A minibinder against a Saccharospirillum N-acetyltransferase domain-containing protein

The surface this binder covers spans several strands of its target, an N-acetyltransferase domain-containing protein from Saccharospirillum, together with neighboring loops and helical residues. Aromatic and aliphatic side chains lie there among acidic and basic groups.

Target sequence: MDIRAVETTDLDAWVTLRQALWTDLERDTGLDECRAILVNTNEVAFIAWQDDRPVGLIEGQIYRGDDELYGHVEGWYVADEVRGRGVGKALMSALSSWFLHRHIRTVFSDTNPSYPLSPAAHEAAGFEEVDRIIIYRQRLNADRNR

Starting 63-residue minibinder: MLEQLDRKYVIFEYKGELYYGLLDTFLDEDTGKIKRIIRNPINIDTHKPLYKIDVDKVKIIIR

Co-folded model of the target and the binder:
Amino acid sequence: MDIRAVETTDLDAWVTLRQALWTDLERDTGLDECRAILVNTNEVAFIAWQDDRPVGLIEGQIYRGDDELYGHVEGWYVADEVRGRGVGKALMSALSSWFLHRHIRTVFSDTNPSYPLSPAAHEAAGFEEVDRIIIYRQRLNADRNR
Amino acid sequence: MLEQLDRKYVIFEYKGELYYGLLDTFLDEDTGKIKRIIRNPINIDTHKPLYKIDVDKVKIIIR
Repeated sequence: MDIRAVETTDLDAWVTLRQALWTDLERDTGLDECRAILVNTNEVAFIAWQDDRPVGLIEGQIYRGDDELYGHVEGWYVADEVRGRGVGKALMSALSSWFLHRHIRTVFSDTNPSYPLSPAAHEAAGFEEVDRIIIYRQRLNADRNR
Repeated sequence: MLEQLDRKYVIFEYKGELYYGLLDTFLDEDTGKIKRIIRNPINIDTHKPLYKIDVDKVKIIIR
């Protein structure tokens, strides 16, 4: 398994992985976003390759808040056939090394049940949960009385 | 002044569908201006996720 930063020659593999993560992503939109990431020195993406097949993706970005820089995980995907084999953790280690080289010490990530990687994967990679939200909706109907 | 802890979940409309996501604020170093994005948008009905979206492209309904 080989994990390396994306290059222009990886665009087709990269957008295909993004479409697996964001299933409603139109390919041309995804390609434009990938090209923008490639030219932004504050953004990075890594692909995990197994036998020349792209099997995982991680994307990250550096942001400026109040007086300090911080990192954020923007996407983190592992193909079903290779889950449970440490691919996700290896991708996060690559991104963390990139952040550390840039002197970033604090990294945030957002997840939910719709993402392929669960809260357990975040904790295994060294994150701690700092916030959670649960959203309820009720549609009222006059015929719902029991 | 940017307040990074002013993270707020919003309900918004995008391309005719309802989503929720995390409104976040940062300084755009290229322009020197404050930008706002919505992170981790999730379709309320389908539960499908989207990549982060610039707040200018959505209609916030509930803050």

All structures and effects on binding are computed estimates, untested by experiment. Each candidate is compared with its parent, the best design so far, and every change is made in the binder.

1. L50W/Y51F weakens predicted affinity for the target. In a binder loop, Leu50 only grazes target Trp22 and Tyr115, whereas tryptophan lies against target Asp24 and Leu25. Binder Phe51 keeps the tyrosine's packing with target Trp22 and Glu33 and adds Arg18. The missing hydroxyl or the bulky indole could be responsible, but their effects cannot be separated.

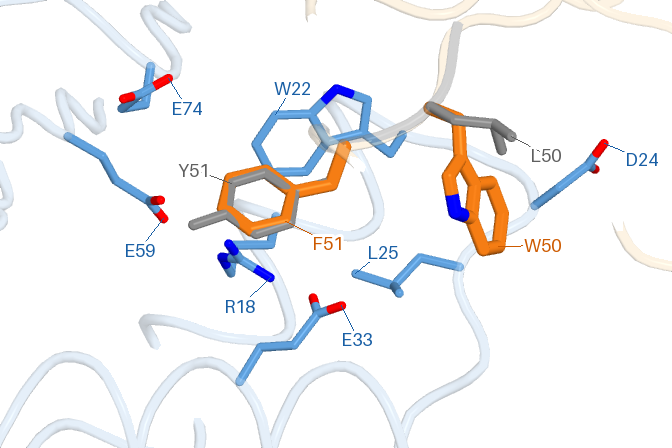
L50W/Y51F near target Arg18, Trp22, Asp24, Leu25 and Glu33, with old side chains gray, new ones orange and target residues blue. Dashes in these pictures mark polar contacts in a single prediction; the text goes by what most predictions agree on, which may be fewer bonds.

2. For binding to the target, H47G is predicted to be inconsequential. Binder His47 sits in a loop and scarcely reaches target Ser114, as does glycine, so the imidazole appears to contribute little. Binder Leu2 loses its backbone hydrogen bond to target Asp66, and the parent is kept.

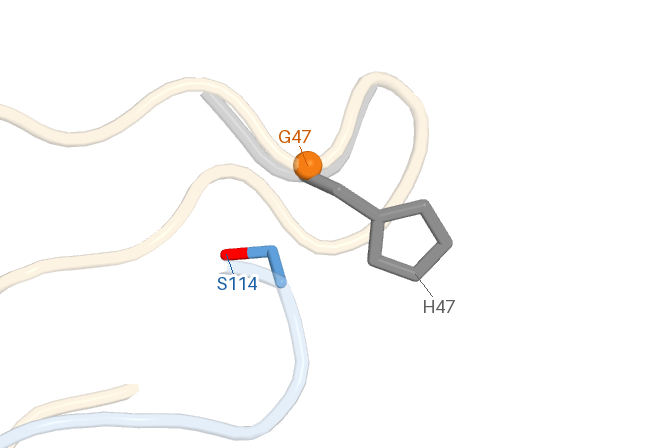
H47G beside target Ser114.

3. With Q4S/K52N in place, the target is expected to be engaged far worse than by the parent, and no reliable pose emerges. In the parent, Gln4 of the first strand rests on target Tyr70, while loop residue Lys52 hydrogen-bonds to target Gln61 and Tyr63 and pairs with Glu74. Both replacements are shorter and asparagine is uncharged, so either could forfeit useful contacts.

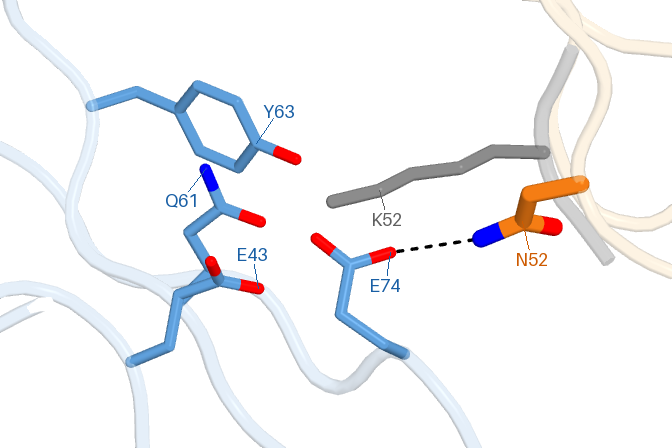
K52N with target Glu43, Gln61, Tyr63 and Glu74.

4. The R7K/I42K candidate is predicted to bind far more loosely than the parent, and its placement is uncertain. Binder Arg7, in the first strand, originally forms a salt bridge with target Asp110, and binder loop residue Ile42 contacts target Asn112. Lysine keeps arginine's charge without its hydrogen-bonding geometry, and at position 42 it puts charge where there was hydrocarbon. Either might explain the loss.

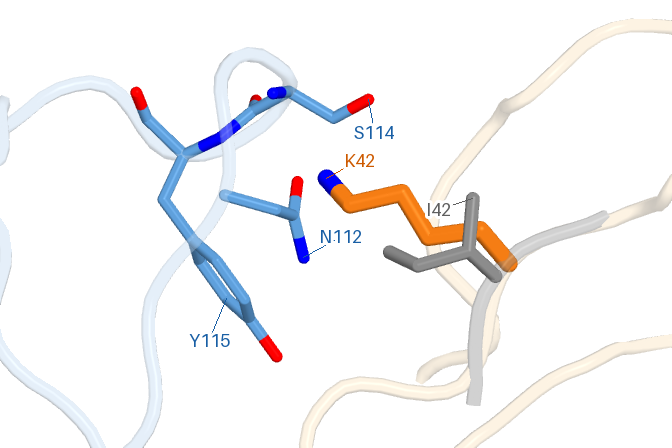
I42K overlaid on the parent's pose, with target Asn112, Ser114 and Tyr115.

5. When Y51V is introduced into the parent, modeled binding is weakened. The binder's tyrosine spans target Trp22 and Glu33, but valine reaches only Trp22. A short, branched side chain seems unable to cover both the aromatic and acidic parts of this site.

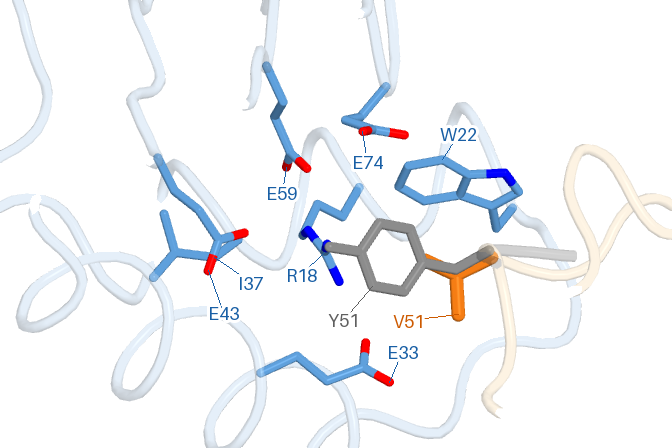
Y51V with target residues including Arg18, Trp22 and Glu33.

6. K52R leaves predicted affinity about where it is and is not retained. Arginine in this binder loop preserves the salt bridge to target Glu74 and the hydrogen bond to Gln61, trading the bond to target Tyr63 for a salt bridge with Glu43. Either long cation apparently suits these acidic surroundings.

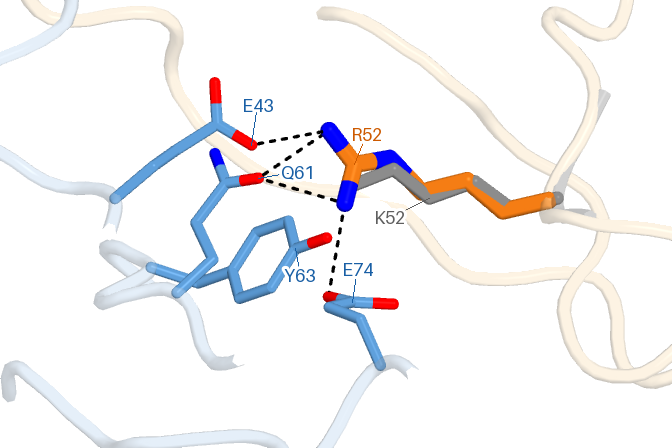
K52R among target Glu43, Gln61, Tyr63 and Glu74.

7. For modeled binding, E3K/N40Q is beneficial, and this candidate becomes the parent. Binder loop residue Asn40 hydrogen-bonds to target Tyr115; the longer glutamine instead bonds to target Asn112 and Asp110, including the latter's backbone, and touches Thr111. In the first strand, binder Glu3 skims target Asp66, whereas lysine lies along target Arg64. Binder Met1 settles onto target residues 62 to 64, while binder Leu2 and Leu27 lose backbone hydrogen bonds. Glutamine's reach plausibly helps, but neither change is tested alone.

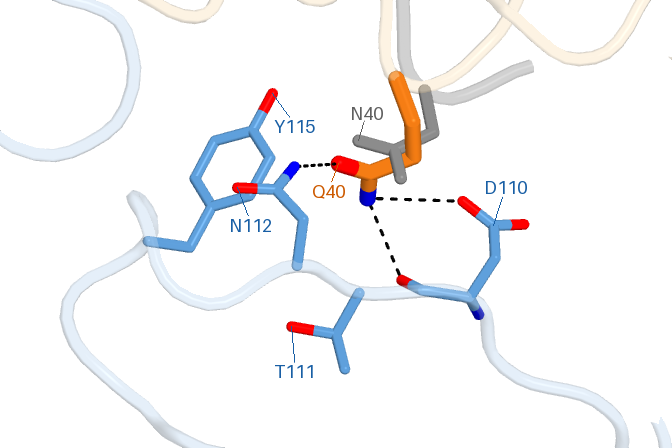
N40Q with target Asp110, Thr111, Asn112 and Tyr115.

8. With K3R/Q4L in place, the target is predicted to be engaged about as well as by the parent, which stays. Binder Arg3 still contacts target Arg64, though like charges come close. Binder Leu4 gives up glutamine's hydrogen bond and packing with target Tyr70 but keeps the backbone bond to Arg64. That main-chain pairing may explain the tolerance.

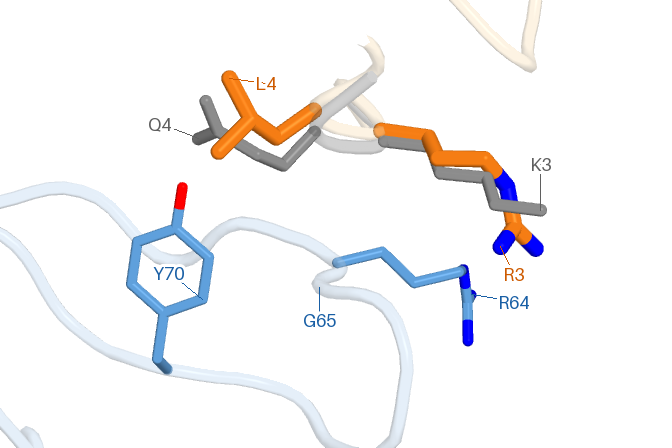
K3R/Q4L beside target Arg64, Gly65 and Tyr70.

9. H47G, now made in the E3K/N40Q parent, yields a binder predicted to be tighter and is carried forward. Histidine and glycine both make a backbone hydrogen bond to target Ser114, and binder Gln40 and Leu50 lose contacts with target Tyr115, so the contacts do not explain the gain. Glycine may ease a loop conformation particular to this parent, which would fit its earlier neutrality.

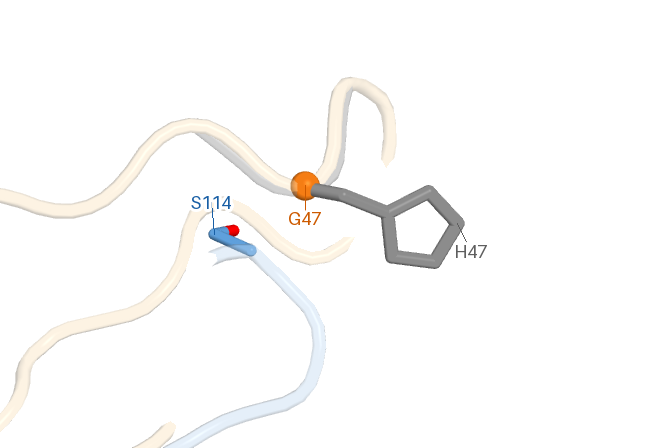
H47G next to target Ser114.

10. When Q4K/R36E is introduced, computed binding improves, and both changes are kept. Binder Lys4 retains the backbone bond to target Arg64 and the packing against Tyr70, though not the hydrogen bond to that tyrosine. Binder position 36, in the third strand, has no lasting target contact before or after. Elsewhere, binder Lys52 regains its salt bridge with target Glu74, and binder Arg7 loses a hydrogen bond to target His72. The benefit may be indirect and cannot be assigned to either change.

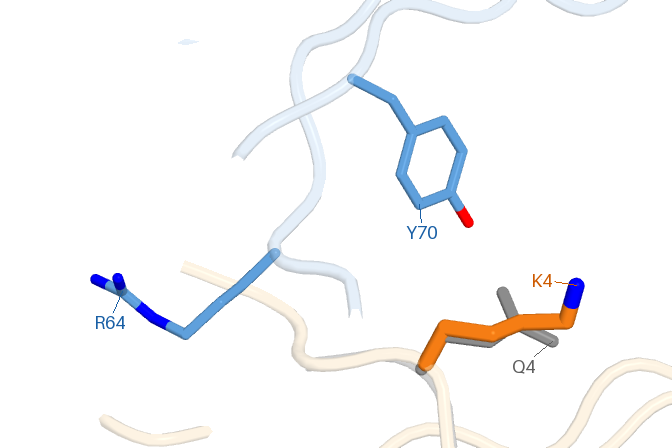
Q4K with target Arg64 and Tyr70.

11. K4S/P49S sharply weakens predicted affinity. Binder Ser4 loses lysine's hold on target Arg64 and Tyr70. Binder loop residue Pro49 rests against target Ser114, whereas serine hydrogen-bonds to target Leu21, Thr23, Asp24 and Tyr115. The binder shifts, and its Met1 leaves target residues 62 to 64. The new hydrogen bonds apparently do not make up for the disturbed fit.

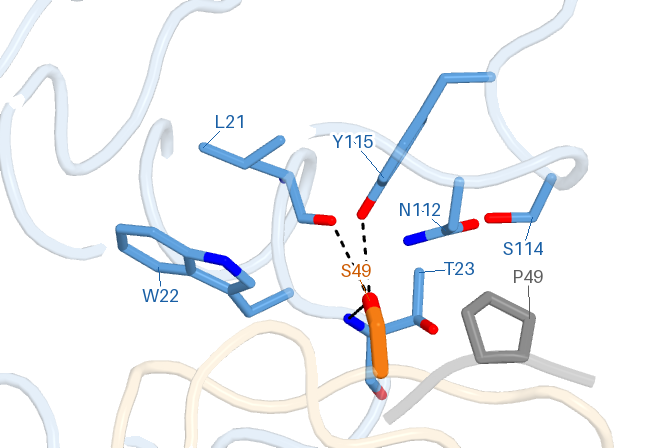
P49S near target Leu21, Trp22, Thr23, Ser114 and Tyr115.

12. For predicted binding, K3E/I44L makes little difference and is set aside. Binder Glu3 lies against target Arg64 as lysine does, with no evident reward for its complementary charge. In the binder loop, Leu44 makes a backbone hydrogen bond to target Arg137, which isoleucine only brushes.

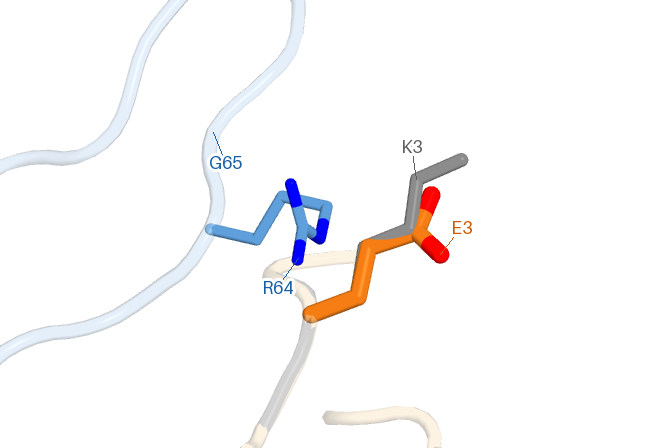
K3E beside target Arg64 and Gly65.

13. With K3Y in place, modeled engagement of the target roughly matches the parent's, and lysine stays. Tyrosine keeps the contact with target Arg64, extends to Gly65 and hydrogen-bonds to Asp66. These additions bring no clear advantage, perhaps because water competes well for this target loop.

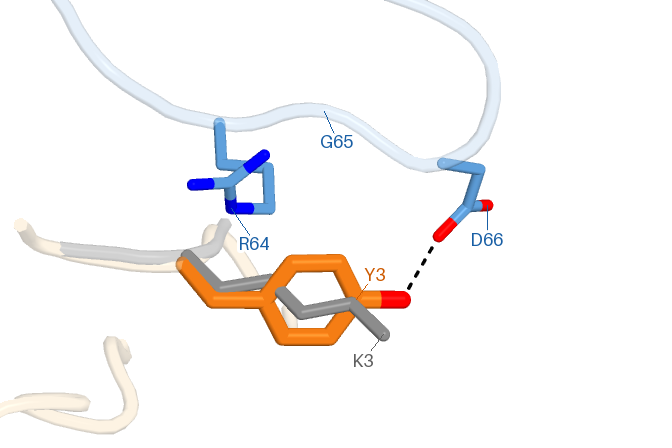
K3Y with target Arg64, Gly65 and Asp66.

14. The Y51K candidate is expected to bind more loosely than the parent. Binder Tyr51 by now hydrogen-bonds to target Arg18 and Glu33, packs against Trp22, Leu25 and Glu33, and bonds through its backbone to target Asp24. Lysine still touches target Trp22 and Leu25 and forms a salt bridge with Glu33, but loses the bonds to Arg18 and Asp24. An ion pair seems an incomplete substitute for a ring bearing a hydroxyl.

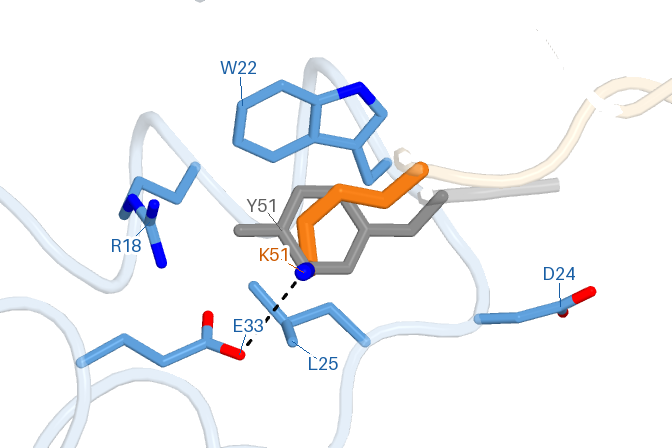
Y51K among target Arg18, Trp22, Asp24, Leu25 and Glu33.

15. When I44L/K59E is introduced, predicted binding is essentially unchanged, and the parent stands. Binder Leu44 only skirts target Ile135 and Arg137, much as isoleucine skirts Arg137, and binder position 59, in the fourth strand, makes no stable contact with either charge. The salt bridge from binder Lys52 to target Glu74 disappears without an evident net cost.

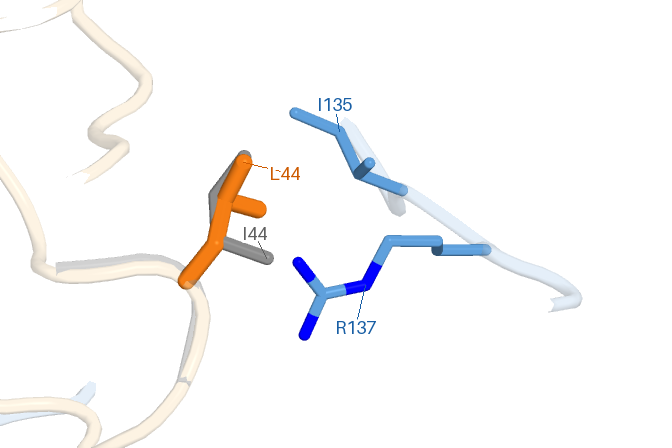
I44L near target Ile135 and Arg137.

16. P49Q/Y51I greatly lowers computed affinity. Binder Gln49 exchanges proline's packing against target Ser114 for glancing contacts with Trp22, Asn112 and Tyr115. Of the tyrosine's partners, binder Ile51 keeps only target Trp22. The binder again moves, and its Met1 loses target residues 62 to 64, suggesting that disturbing this loop can unseat other parts of the interface.

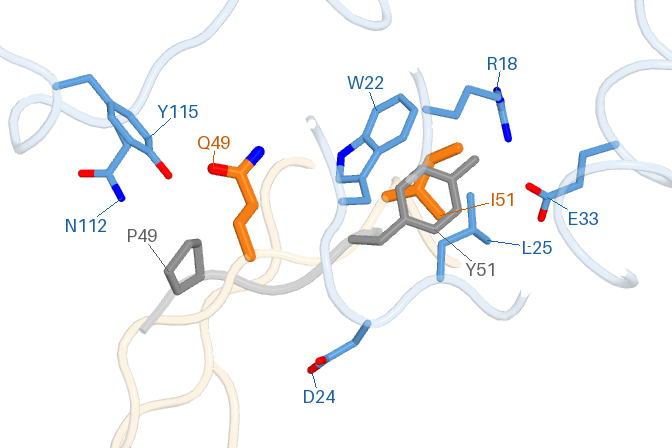
P49Q/Y51I with target Arg18, Trp22, Glu33, Asn112 and Tyr115.

17. For modeled binding, P49S alone is very harmful. Serine hydrogen-bonds to target Asn112 and lies against Tyr115 in place of Ser114, while binder Tyr9 gains contact with target Ile135. Proline's ring restricts the backbone and probably holds the binder loop in a shape that neither serine nor glutamine maintains. Its removal could suffice to explain candidates 11 and 16.

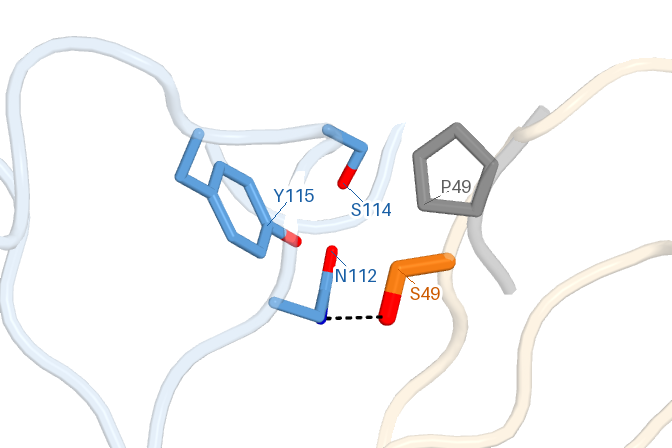
P49S with target Asn112, Ser114 and Tyr115.

The best design is candidate 10, which carries E3K/Q4K/R36E/N40Q/H47G and is predicted to bind far better than the starting design, with a confidently modeled interface.

Final sequence: MLKKLDRKYVIFEYKGELYYGLLDTFLDEDTGKIKEIIRQPINIDTGKPLYKIDVDKVKIIIR

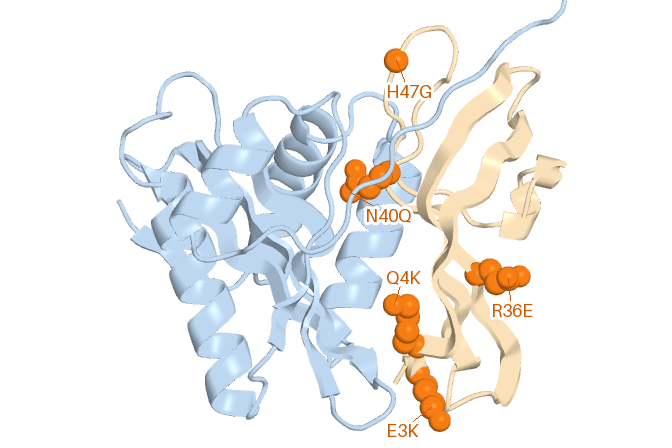
The final complex, with the target pale blue, the binder pale orange and side chains that differ from the start as orange spheres.

The predictions favor a binder with proline at position 49, against target Ser114, and tyrosine at 51, offering a ring to target Trp22 and Leu25 and hydrogen bonds to Arg18 and Glu33. Lysine or arginine suits binder position 52, facing target Glu74. Binder Gln40, reaching target Asp110 and Asn112, is favored together with Lys3, and Gly47 helps once that pair is present. The binder's first strand pairs with the backbone of target Arg64 and accepts varied side chains at position 3, while binder Lys4 and Glu36 are supported only as a pair.

The modeled interface also includes salt bridges from binder Arg7 and Arg39 to target Asp110 and Glu74 respectively, from binder Glu29 to target Arg64, and from binder Asp45 to target Arg137 and Arg139. Binder Tyr9, Tyr20 and Phe26 cover target Ile133, Ile135 and Tyr63. None of these binder positions is varied alone.

The predictions argue most directly against replacing binder Pro49 or exchanging Tyr51 for an aliphatic or cationic side chain. They also disfavor Q4S/K52N, R7K/I42K and L50W/Y51F as combinations. On this surface they appear to favor a well-held loop and side chains of the proper reach over simply adding polar contacts.